# Side-chain swaps in a minibinder against nitrite reductase

The target was nitrite reductase (NO-forming) from Verrucomicrobiaceae, possibly a single domain of it.

Target sequence: MKKLVTHLLAAACVLPLSSLVHADDSASISRGQAVYMQVCFACHQPTGMGLPPMFPALASSDWVNAKKPDRIIRMVLHGFTGPITINGKPFTSPAPLMPAQGNALNDAQIADVLTYVRNSFGNKADAVTPDQVKAIREAEKARTAMWTEAEITKIPTE

Starting minibinder sequence: MEFKKLSMEEAAELQEKDPLAYAHYMVGFHEDKLRKIKEGENPYNFSPAYVKVIKIVRELFKARAKELELQ

Here is the predicted structure of the unmutated complex.
Amino acid sequence: MKKLVTHLLAAACVLPLSSLVHADDSASISRGQAVYMQVCFACHQPTGMGLPPMFPALASSDWVNAKKPDRIIRMVLHGFTGPITINGKPFTSPAPLMPAQGNALNDAQIADVLTYVRNSFGNKADAVTPDQVKAIREAEKARTAMWTEAEITKIPTE
Amino acid sequence: MEFKKLSMEEAAELQEKDPLAYAHYMVGFHEDKLRKIKEGENPYNFSPAYVKVIKIVRELFKARAKELELQ
């Protein structure tokens, strides 16, 4: 009778694949939290509830939870100005400005912080990859203006 | 001196449980960041526009602290 019931080894093979995918997302979320604390925290706060009426919530935001992250990548790269509709409700800040971070953060840092935001504060959405950020940075490389709602809503969410 | 930063979880708990202490924490957090930037420590290359925004946040929390102290 073989005491080497290699049955445990078969289970271990299945487990490593699932662990690798999960561990990769967890590492991105952890790095993204560090970026959030340095860059986003001042306005959006540790709970992601923002500071209404000045700064909007990220928690349960339809912008954050969109199938495609393409709009929020653009907001981070070039900033956002003017009124915004969040979850069907208007939000108008007395200082309606989200500063651009495209020159401060590289593609990996933007991917990591948006992955963190998309999986924090009650949000659940797909991770953002550095290649997604890179593609949009290249597509928008000639842009110098901040985004407005009227312009950015032309970008697909699906 | 070294400003003692809370973790995200500690900061969120403080915000919910003790808004006055949180307001003081946020003033100190932003003052430490602004001081470091003035001394040439700007590892995230914060723009002048960003610096202006965090000064606004600092003042909001100063006002919030005063408001809470009057209650």

All structures and binding outcomes described here were predicted by computation, not measured.

## Design 1: Y44F/Y50K/F61M

The binder's loop residue Tyr44 lay against target Gln38, Val39 and Leu105. In helix 3, Tyr50 touched target Val39 and Pro99 and hydrogen-bonded to the Val39 backbone, while Phe61 met target Gln45 and Leu51.

The design was predicted to bind worse, so the starting sequence remained the incumbent. Phe44 kept its neighbours, but Lys50 lost the packing against Val39 despite retaining the hydrogen bond, and Met61 lost Gln45. Flexible chains may have covered this surface less well than rings.

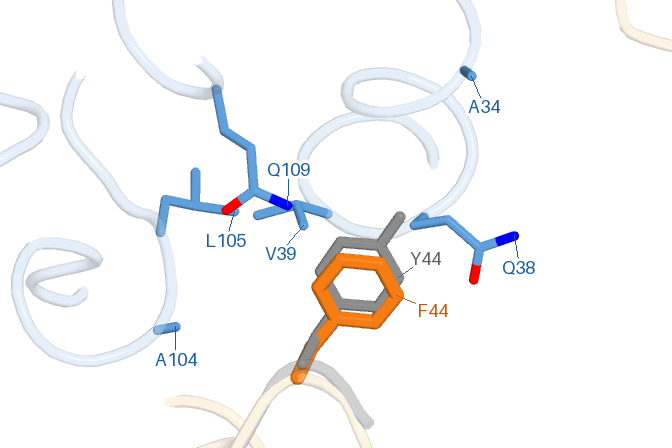
Y44F is shown near target Gln38, Val39 and Leu105, with the old side chain gray, the new one orange and target residues blue. Here and below, any dashes link polar atoms that lie close in one sampled model; the text goes by what most predictions agree on, which may be fewer bonds.

## Design 2: Q15E/N42S/V53I

Binder Gln15, in helix 1, grazed target Gln45, Pro46 and Thr47, and loop residue Asn42 had no lasting contact. Val53, in helix 3, rested on target Phe55 and Pro99.

Predicted to bind better, this design became the incumbent, and all three swaps were carried forward. Ile53 additionally reached target Leu97, although binder Val57 lost target Ala42. Glu15 stayed peripheral and Ser42 made no contact. Isoleucine's extra carbon plausibly filled the hydrophobic patch better, but it was not tested alone.

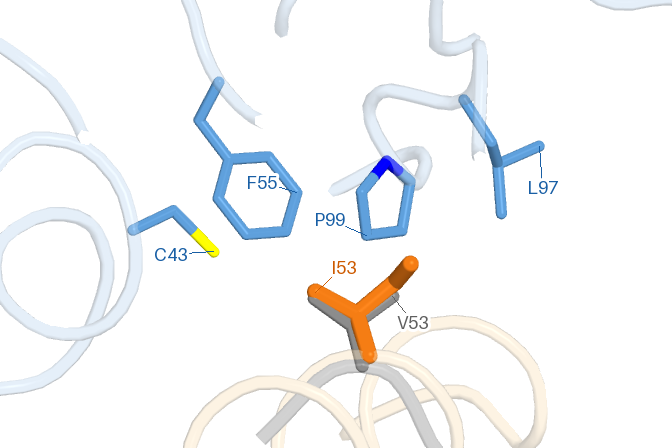
V53I is shown with target Phe55, Leu97 and Pro99.

## Design 3: M8Q/I53L

In helix 1, binder Met8 nestled among target Gln33, Tyr36, Met37, Phe41 and Pro46. The binder's Ile53 covered target Phe55, Leu97 and Pro99.

Predicted binding was about the same, and the incumbent stayed. Leu53 covered the same patch. Gln8 lost Phe41 but hydrogen-bonded to target Gln33, Tyr116 and the Pro46 backbone, perhaps just offsetting the lost packing and the cost of taking an amide out of water. Binder His30 also gained a bond to the target's Ala42 backbone.

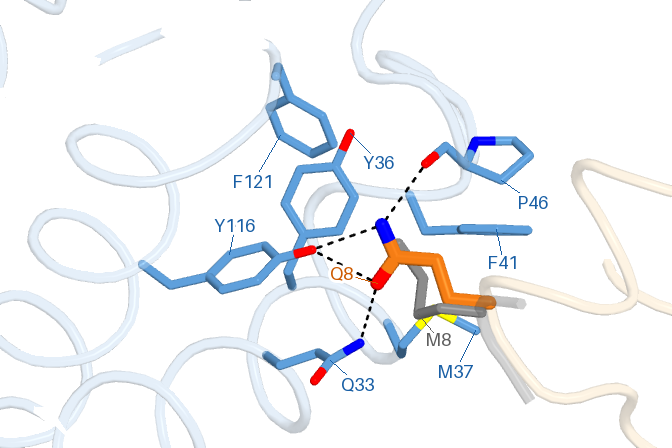
M8Q is shown among target Gln33, Tyr36, Met37, Pro46 and Tyr116.

## Design 4: Y44F/S47G

Both swaps fell in the binder's loop, where Tyr44 contacted target Gln38, Val39 and Leu105, and Ser47 brushed target Pro99 and Ala100.

The design was roughly level with the incumbent by the score and was not kept. Phe44 held the same partners and added target Ala104, while Gly47 had none. Neither original hydroxyl group seemed important.

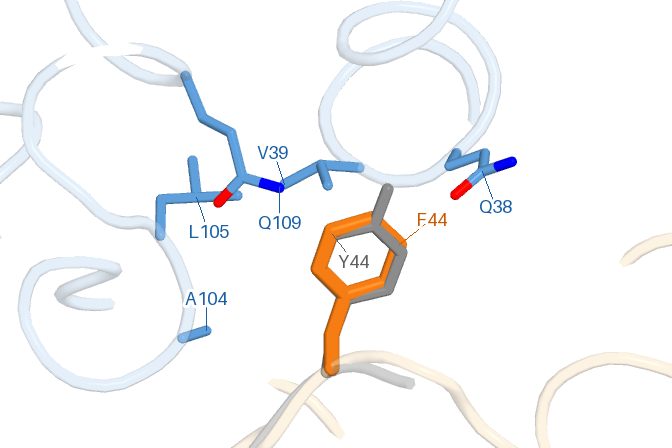
Y44F is shown beside target Gln38, Val39, Ala104 and Leu105.

## Design 5: H24E/E39N/A49E

Binder His24 and Glu39, in helix 2, had no persistent target partners. Ala49, in helix 3, lightly touched target Leu97 and Pro99.

The prediction was essentially unchanged, leaving the incumbent in place. Glu49 settled against Leu97, but its charged tip probably had little to gain from a hydrophobic neighbour.

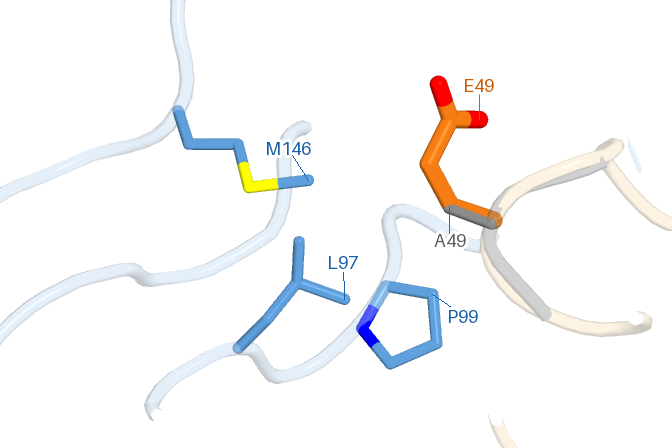
A49E is shown near target Leu97, Pro99 and Met146.

## Design 6: A11V/F29L/F46M

Binder Ala11, in helix 1, sat against target Phe41 and Pro46. Phe29, in helix 2, also met Phe41, and the binder's loop residue Phe46 leaned on target Val39.

This combination was predicted to bind far worse and was dropped. Leu29 still reached Phe41, but Val11 did not, and binder Ala12 lost Pro46. Met46 only skimmed the target. A branched valine may have pushed helix 1 out of its close fit while the loop lost a useful ring.

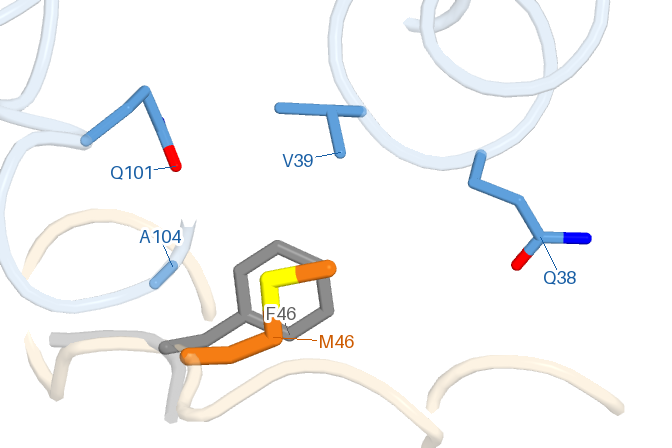
F46M is shown with target Gln38, Val39 and Gln101.

## Design 7: E15V/M26R/F29Y

Binder Glu15 lay at the fringe of target Pro46 and Thr47. In helix 2, Met26 and Phe29 both pressed on target Phe41.

By the score this was a near tie, and the incumbent stood. Val15 stayed marginal, and both helix 2 replacements retained Phe41. Arg26 hydrogen-bonded to target Gln45 and the Ala42 backbone, and Tyr29 to the target's Met37 backbone. However, binder Met8 lost Phe41 and binder Phe61 lost Gln45, which may have cancelled those gains.

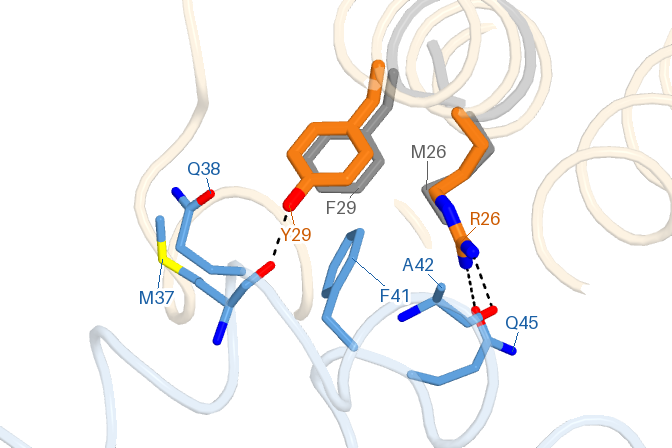
M26R/F29Y is shown with target Met37, Phe41, Ala42 and Gln45.

## Design 8: A49L/I54R/V57A

Along the binder's helix 3, Ala49 grazed target Leu97 and Pro99, Ile54 grazed target Ala42, and Val57 rested on target Phe55.

The design was inferior by the score and was set aside. Leu49 reached target Pro99 and Met146, Arg54 lay against Ala42, and Ala57 kept Phe55. Binder Lys33 shifted its hydrogen bond from the backbone of target Gln38 to the side chain. Placing a charge beside nonpolar Ala42, or shrinking Val57, may have outweighed the added contacts.

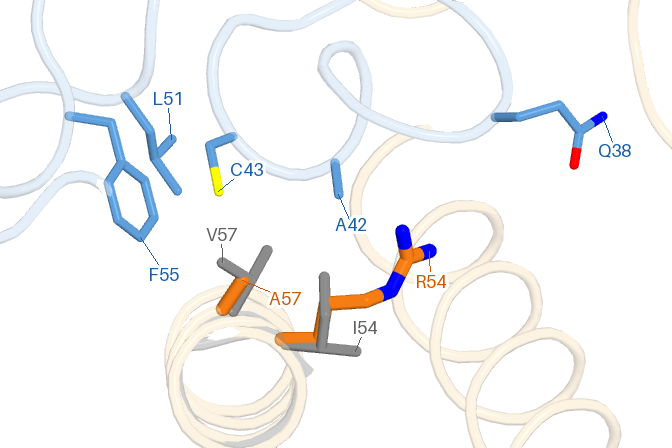
I54R/V57A is shown near target Gln38, Ala42 and Phe55.

## Design 9: Y22L/Y50R

Binder Tyr22, in helix 2, hydrogen-bonded to target Gln45 and lay against Pro46. The binder's Tyr50 spanned target Val39 and Pro99 and bonded to the Val39 backbone.

The pair was predicted to bind far worse and was discarded. The binder could not be placed reliably on the target, so no new contacts could be read. Each tyrosine had combined packing with a hydrogen bond, and losing both may have removed too much anchoring.

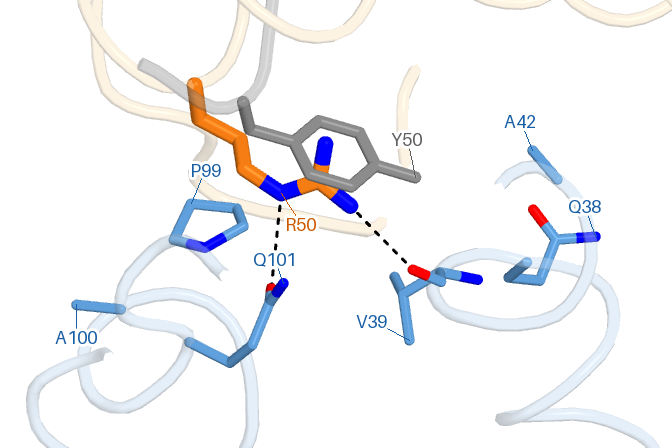
Y50R is shown with target Val39, Ala42 and Pro99.

## Design 10: L6F/M8K/A11S

Binder Leu6, just before helix 1, brushed target Met37. Met8 occupied the patch around target Tyr36, Phe41 and Pro46, sharing the last two with binder Ala11.

Predicted binding was worse, so the incumbent held. Phe6 remained peripheral and Ser11 kept alanine's partners. Lys8 reached target Tyr116 but lost Tyr36 and Phe41, without the hydrogen bonds that glutamine had made. An uncompensated charge in a largely nonpolar patch was one likely cost.

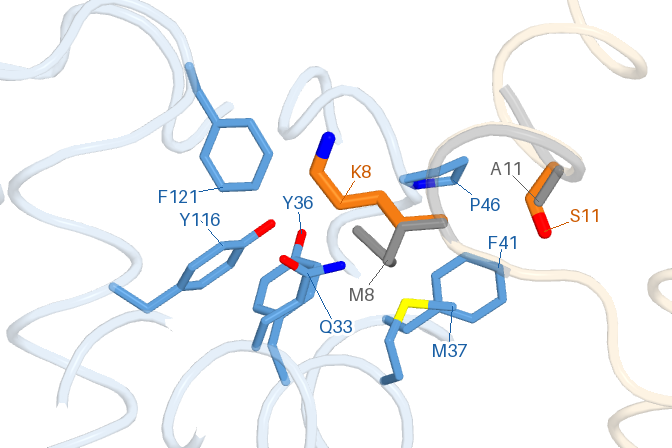
M8K/A11S is shown among target Tyr36, Phe41, Pro46 and Tyr116.

## Design 11: Y22S/N45W

Binder Tyr22 engaged target Gln45 and Pro46, whereas the binder's loop residue Asn45 scarcely reached target Asn103 and Ala104.

The result was inferior by the score and was not retained. Ser22 had no stable contact, Trp45 only grazed Ala104, and binder Ile53 lost target Leu97, although Val57 regained target Ala42. Serine was probably too short to put its hydroxyl where tyrosine's had been.

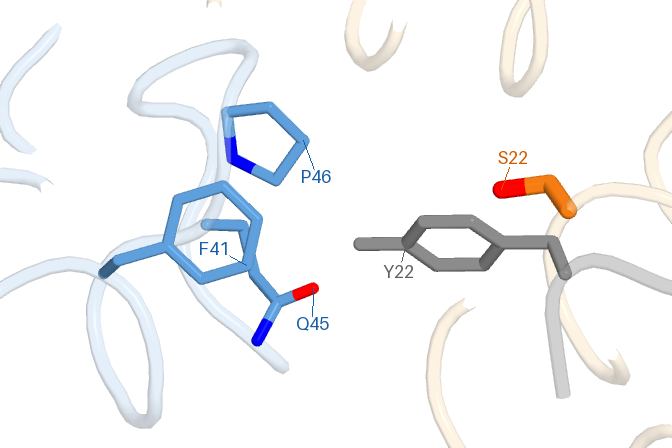
Y22S is shown beside target Phe41, Gln45 and Pro46.

## Design 12: A12L/Y50L

Binder Ala12, in helix 1, touched target Pro46. Tyr50 lay across target Val39 and Pro99, hydrogen-bonded to the Val39 backbone.

These swaps were predicted to bind far worse and went no further. Leu12 added target Thr47, while Leu50 kept Pro99 but lost both the packing and the bond at Val39. As with Lys50, a weaker hold on Val39 was a plausible cause, though crowding by Leu12 could not be excluded.

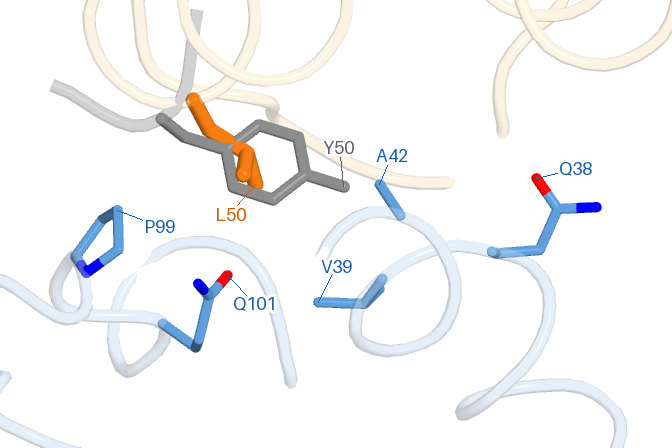
Y50L is shown near target Val39 and Pro99.

## Design 13: A11V/F46W

The binder's Ala11 fitted against target Phe41 and Pro46, and its Phe46 against target Val39.

The design was predicted to bind worse than the incumbent, which stayed. Val11 again lost Phe41, and binder Ala12 again lost Pro46, supporting the idea of a tight fit there. Trp46 held Val39 and added target Ala104, but binder Tyr44 and Tyr50 both lost their packing against Val39, as though displaced by the larger ring.

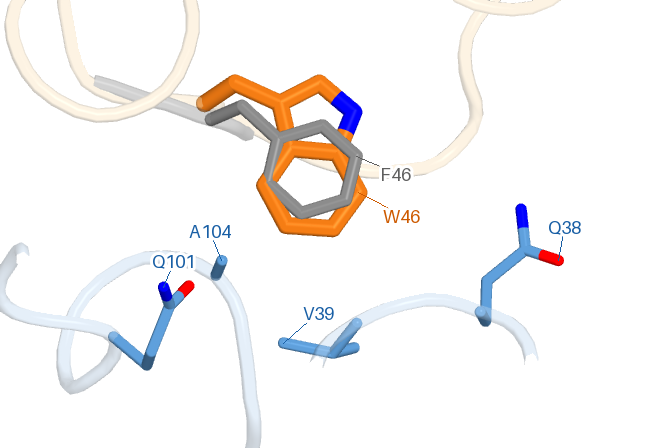
F46W is shown with target Val39, Gln101 and Ala104.

## Design 14: K33S/N45Y

In helix 2, binder Lys33 hydrogen-bonded to the backbone of target Gln38. Binder Asn45 made only glancing contact with target Asn103 and Ala104.

Inferior by the score, this design was also dropped. Ser33 no longer reached the target, and Tyr45 merely brushed Ala104. Lysine's length was probably needed to reach that backbone, and the new ring offered little in return.

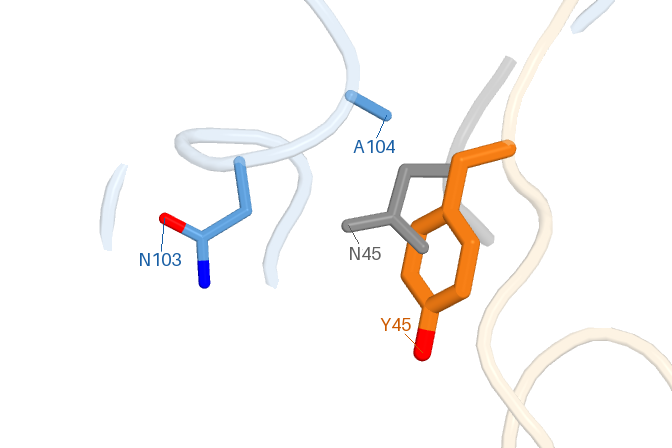
N45Y is shown beside target Asn103 and Ala104.

## Design 15: H30S/Y44V

Binder His30, in helix 2, rested on target Ala42. In the loop, Tyr44 lay against target Gln38, Val39 and Leu105.

The design was predicted to bind far better and became the incumbent, with both swaps carried forward. Ser30 made no lasting contact, and Val44 touched only target Ala104. In helix 3, however, binder Ile56 gained target Met54 and Val57 regained target Ala42. Removing bulk may have let that helix seat more closely. The Val57 contact had also appeared in inferior designs, so it could not explain the gain alone, and neither swap was tested separately.

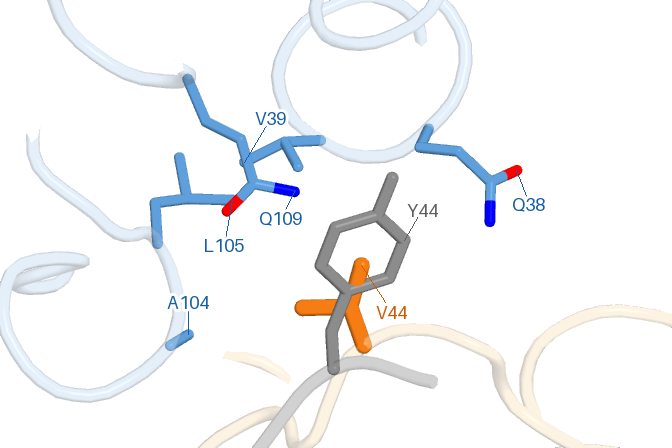
Y44V is shown with target Gln38, Val39, Ala104 and Leu105.

## Design 16: Y22K/F46L

In the new incumbent, Tyr22 lay against target Gln45 and Pro46 and hydrogen-bonded to the former. Binder Phe46 still covered target Val39.

Binding was predicted to be worse, and neither swap was kept. Lys22 preserved the hydrogen bond but not the packing, and Leu46 hardly reached Val39. The broad aromatic faces appeared to supply something that the bond alone could not.

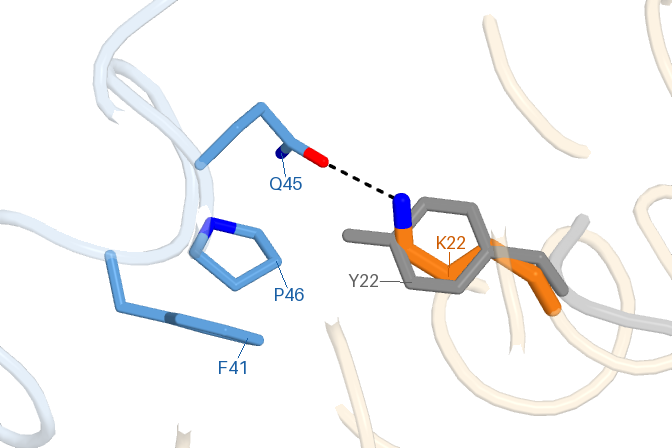
Y22K is shown near target Phe41, Gln45 and Pro46.

## Design 17: M8P/F46Y/F61Y

Binder Met8 contacted target Gln33, Tyr36, Met37, Phe41, Pro46 and now Phe121. Phe46 met target Val39, and Phe61 met target Gln45 and Leu51.

The design was inferior by the score, leaving the incumbent unchanged. Pro8 retained only Gln33 and Met37. Tyr46 exchanged Val39 packing for a hydrogen bond to the target's Gln38 backbone, and Tyr61 kept Leu51 while bonding to Gln45. The new bonds apparently did not repay the lost nonpolar contact.

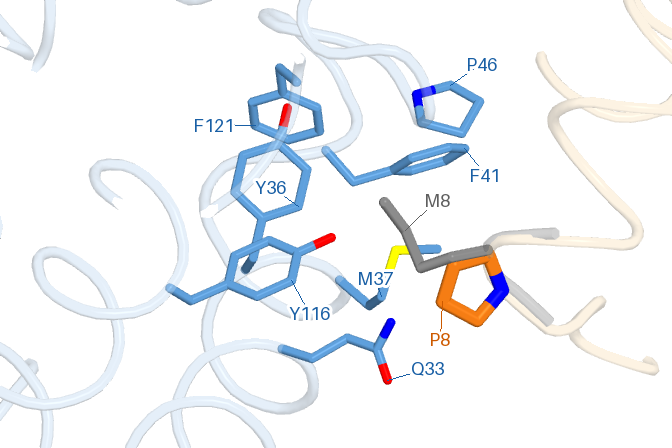
M8P is shown among target Gln33, Tyr36, Met37, Phe41 and Pro46.

## The final design

The best overall was design 15, which carried Q15E/H30S/N42S/Y44V/V53I and was predicted to bind far better than the start, with a confidently modelled interface.

Final sequence: MEFKKLSMEEAAELEEKDPLAYAHYMVGFSEDKLRKIKEGESPVNFSPAYVKIIKIVRELFKARAKELELQ

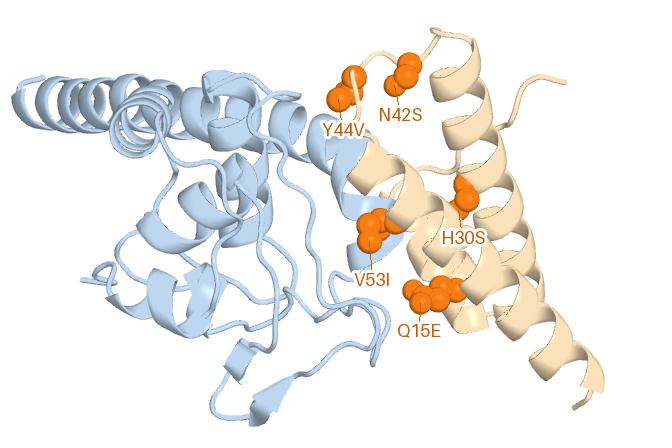
The final complex is shown with the target pale blue, the binder pale orange and side chains that differ from the start as orange spheres.

## What this target wants from a binder

Because swaps always came in groups, preferences at single positions remained inferences. The predictions favored close hydrophobic packing around target Phe41 and Pro46, supplied by binder Met8, small Ala11 and Ala12, Met26 and Phe29. Along helix 3, they favored aliphatic side chains at 53, 56, 57 and 60 over target Met54, Phe55, Leu97 and Pro99, with Phe61 against target Leu51.

Binder Tyr22 and Tyr50 each paired a ring with a hydrogen bond, to target Gln45 and the Val39 backbone respectively. Phe46 covered target Val39, and the long Lys33 reached the target's Gln38 backbone. Every design that replaced any of these four was predicted to bind worse. In contrast, smaller residues at binder positions 30 and 44 together gave the largest predicted gain.

The predictions argued against enlarging binder Ala11, putting lysine or proline at position 8, and trading packing for extra hydrogen bonds, which at best broke even.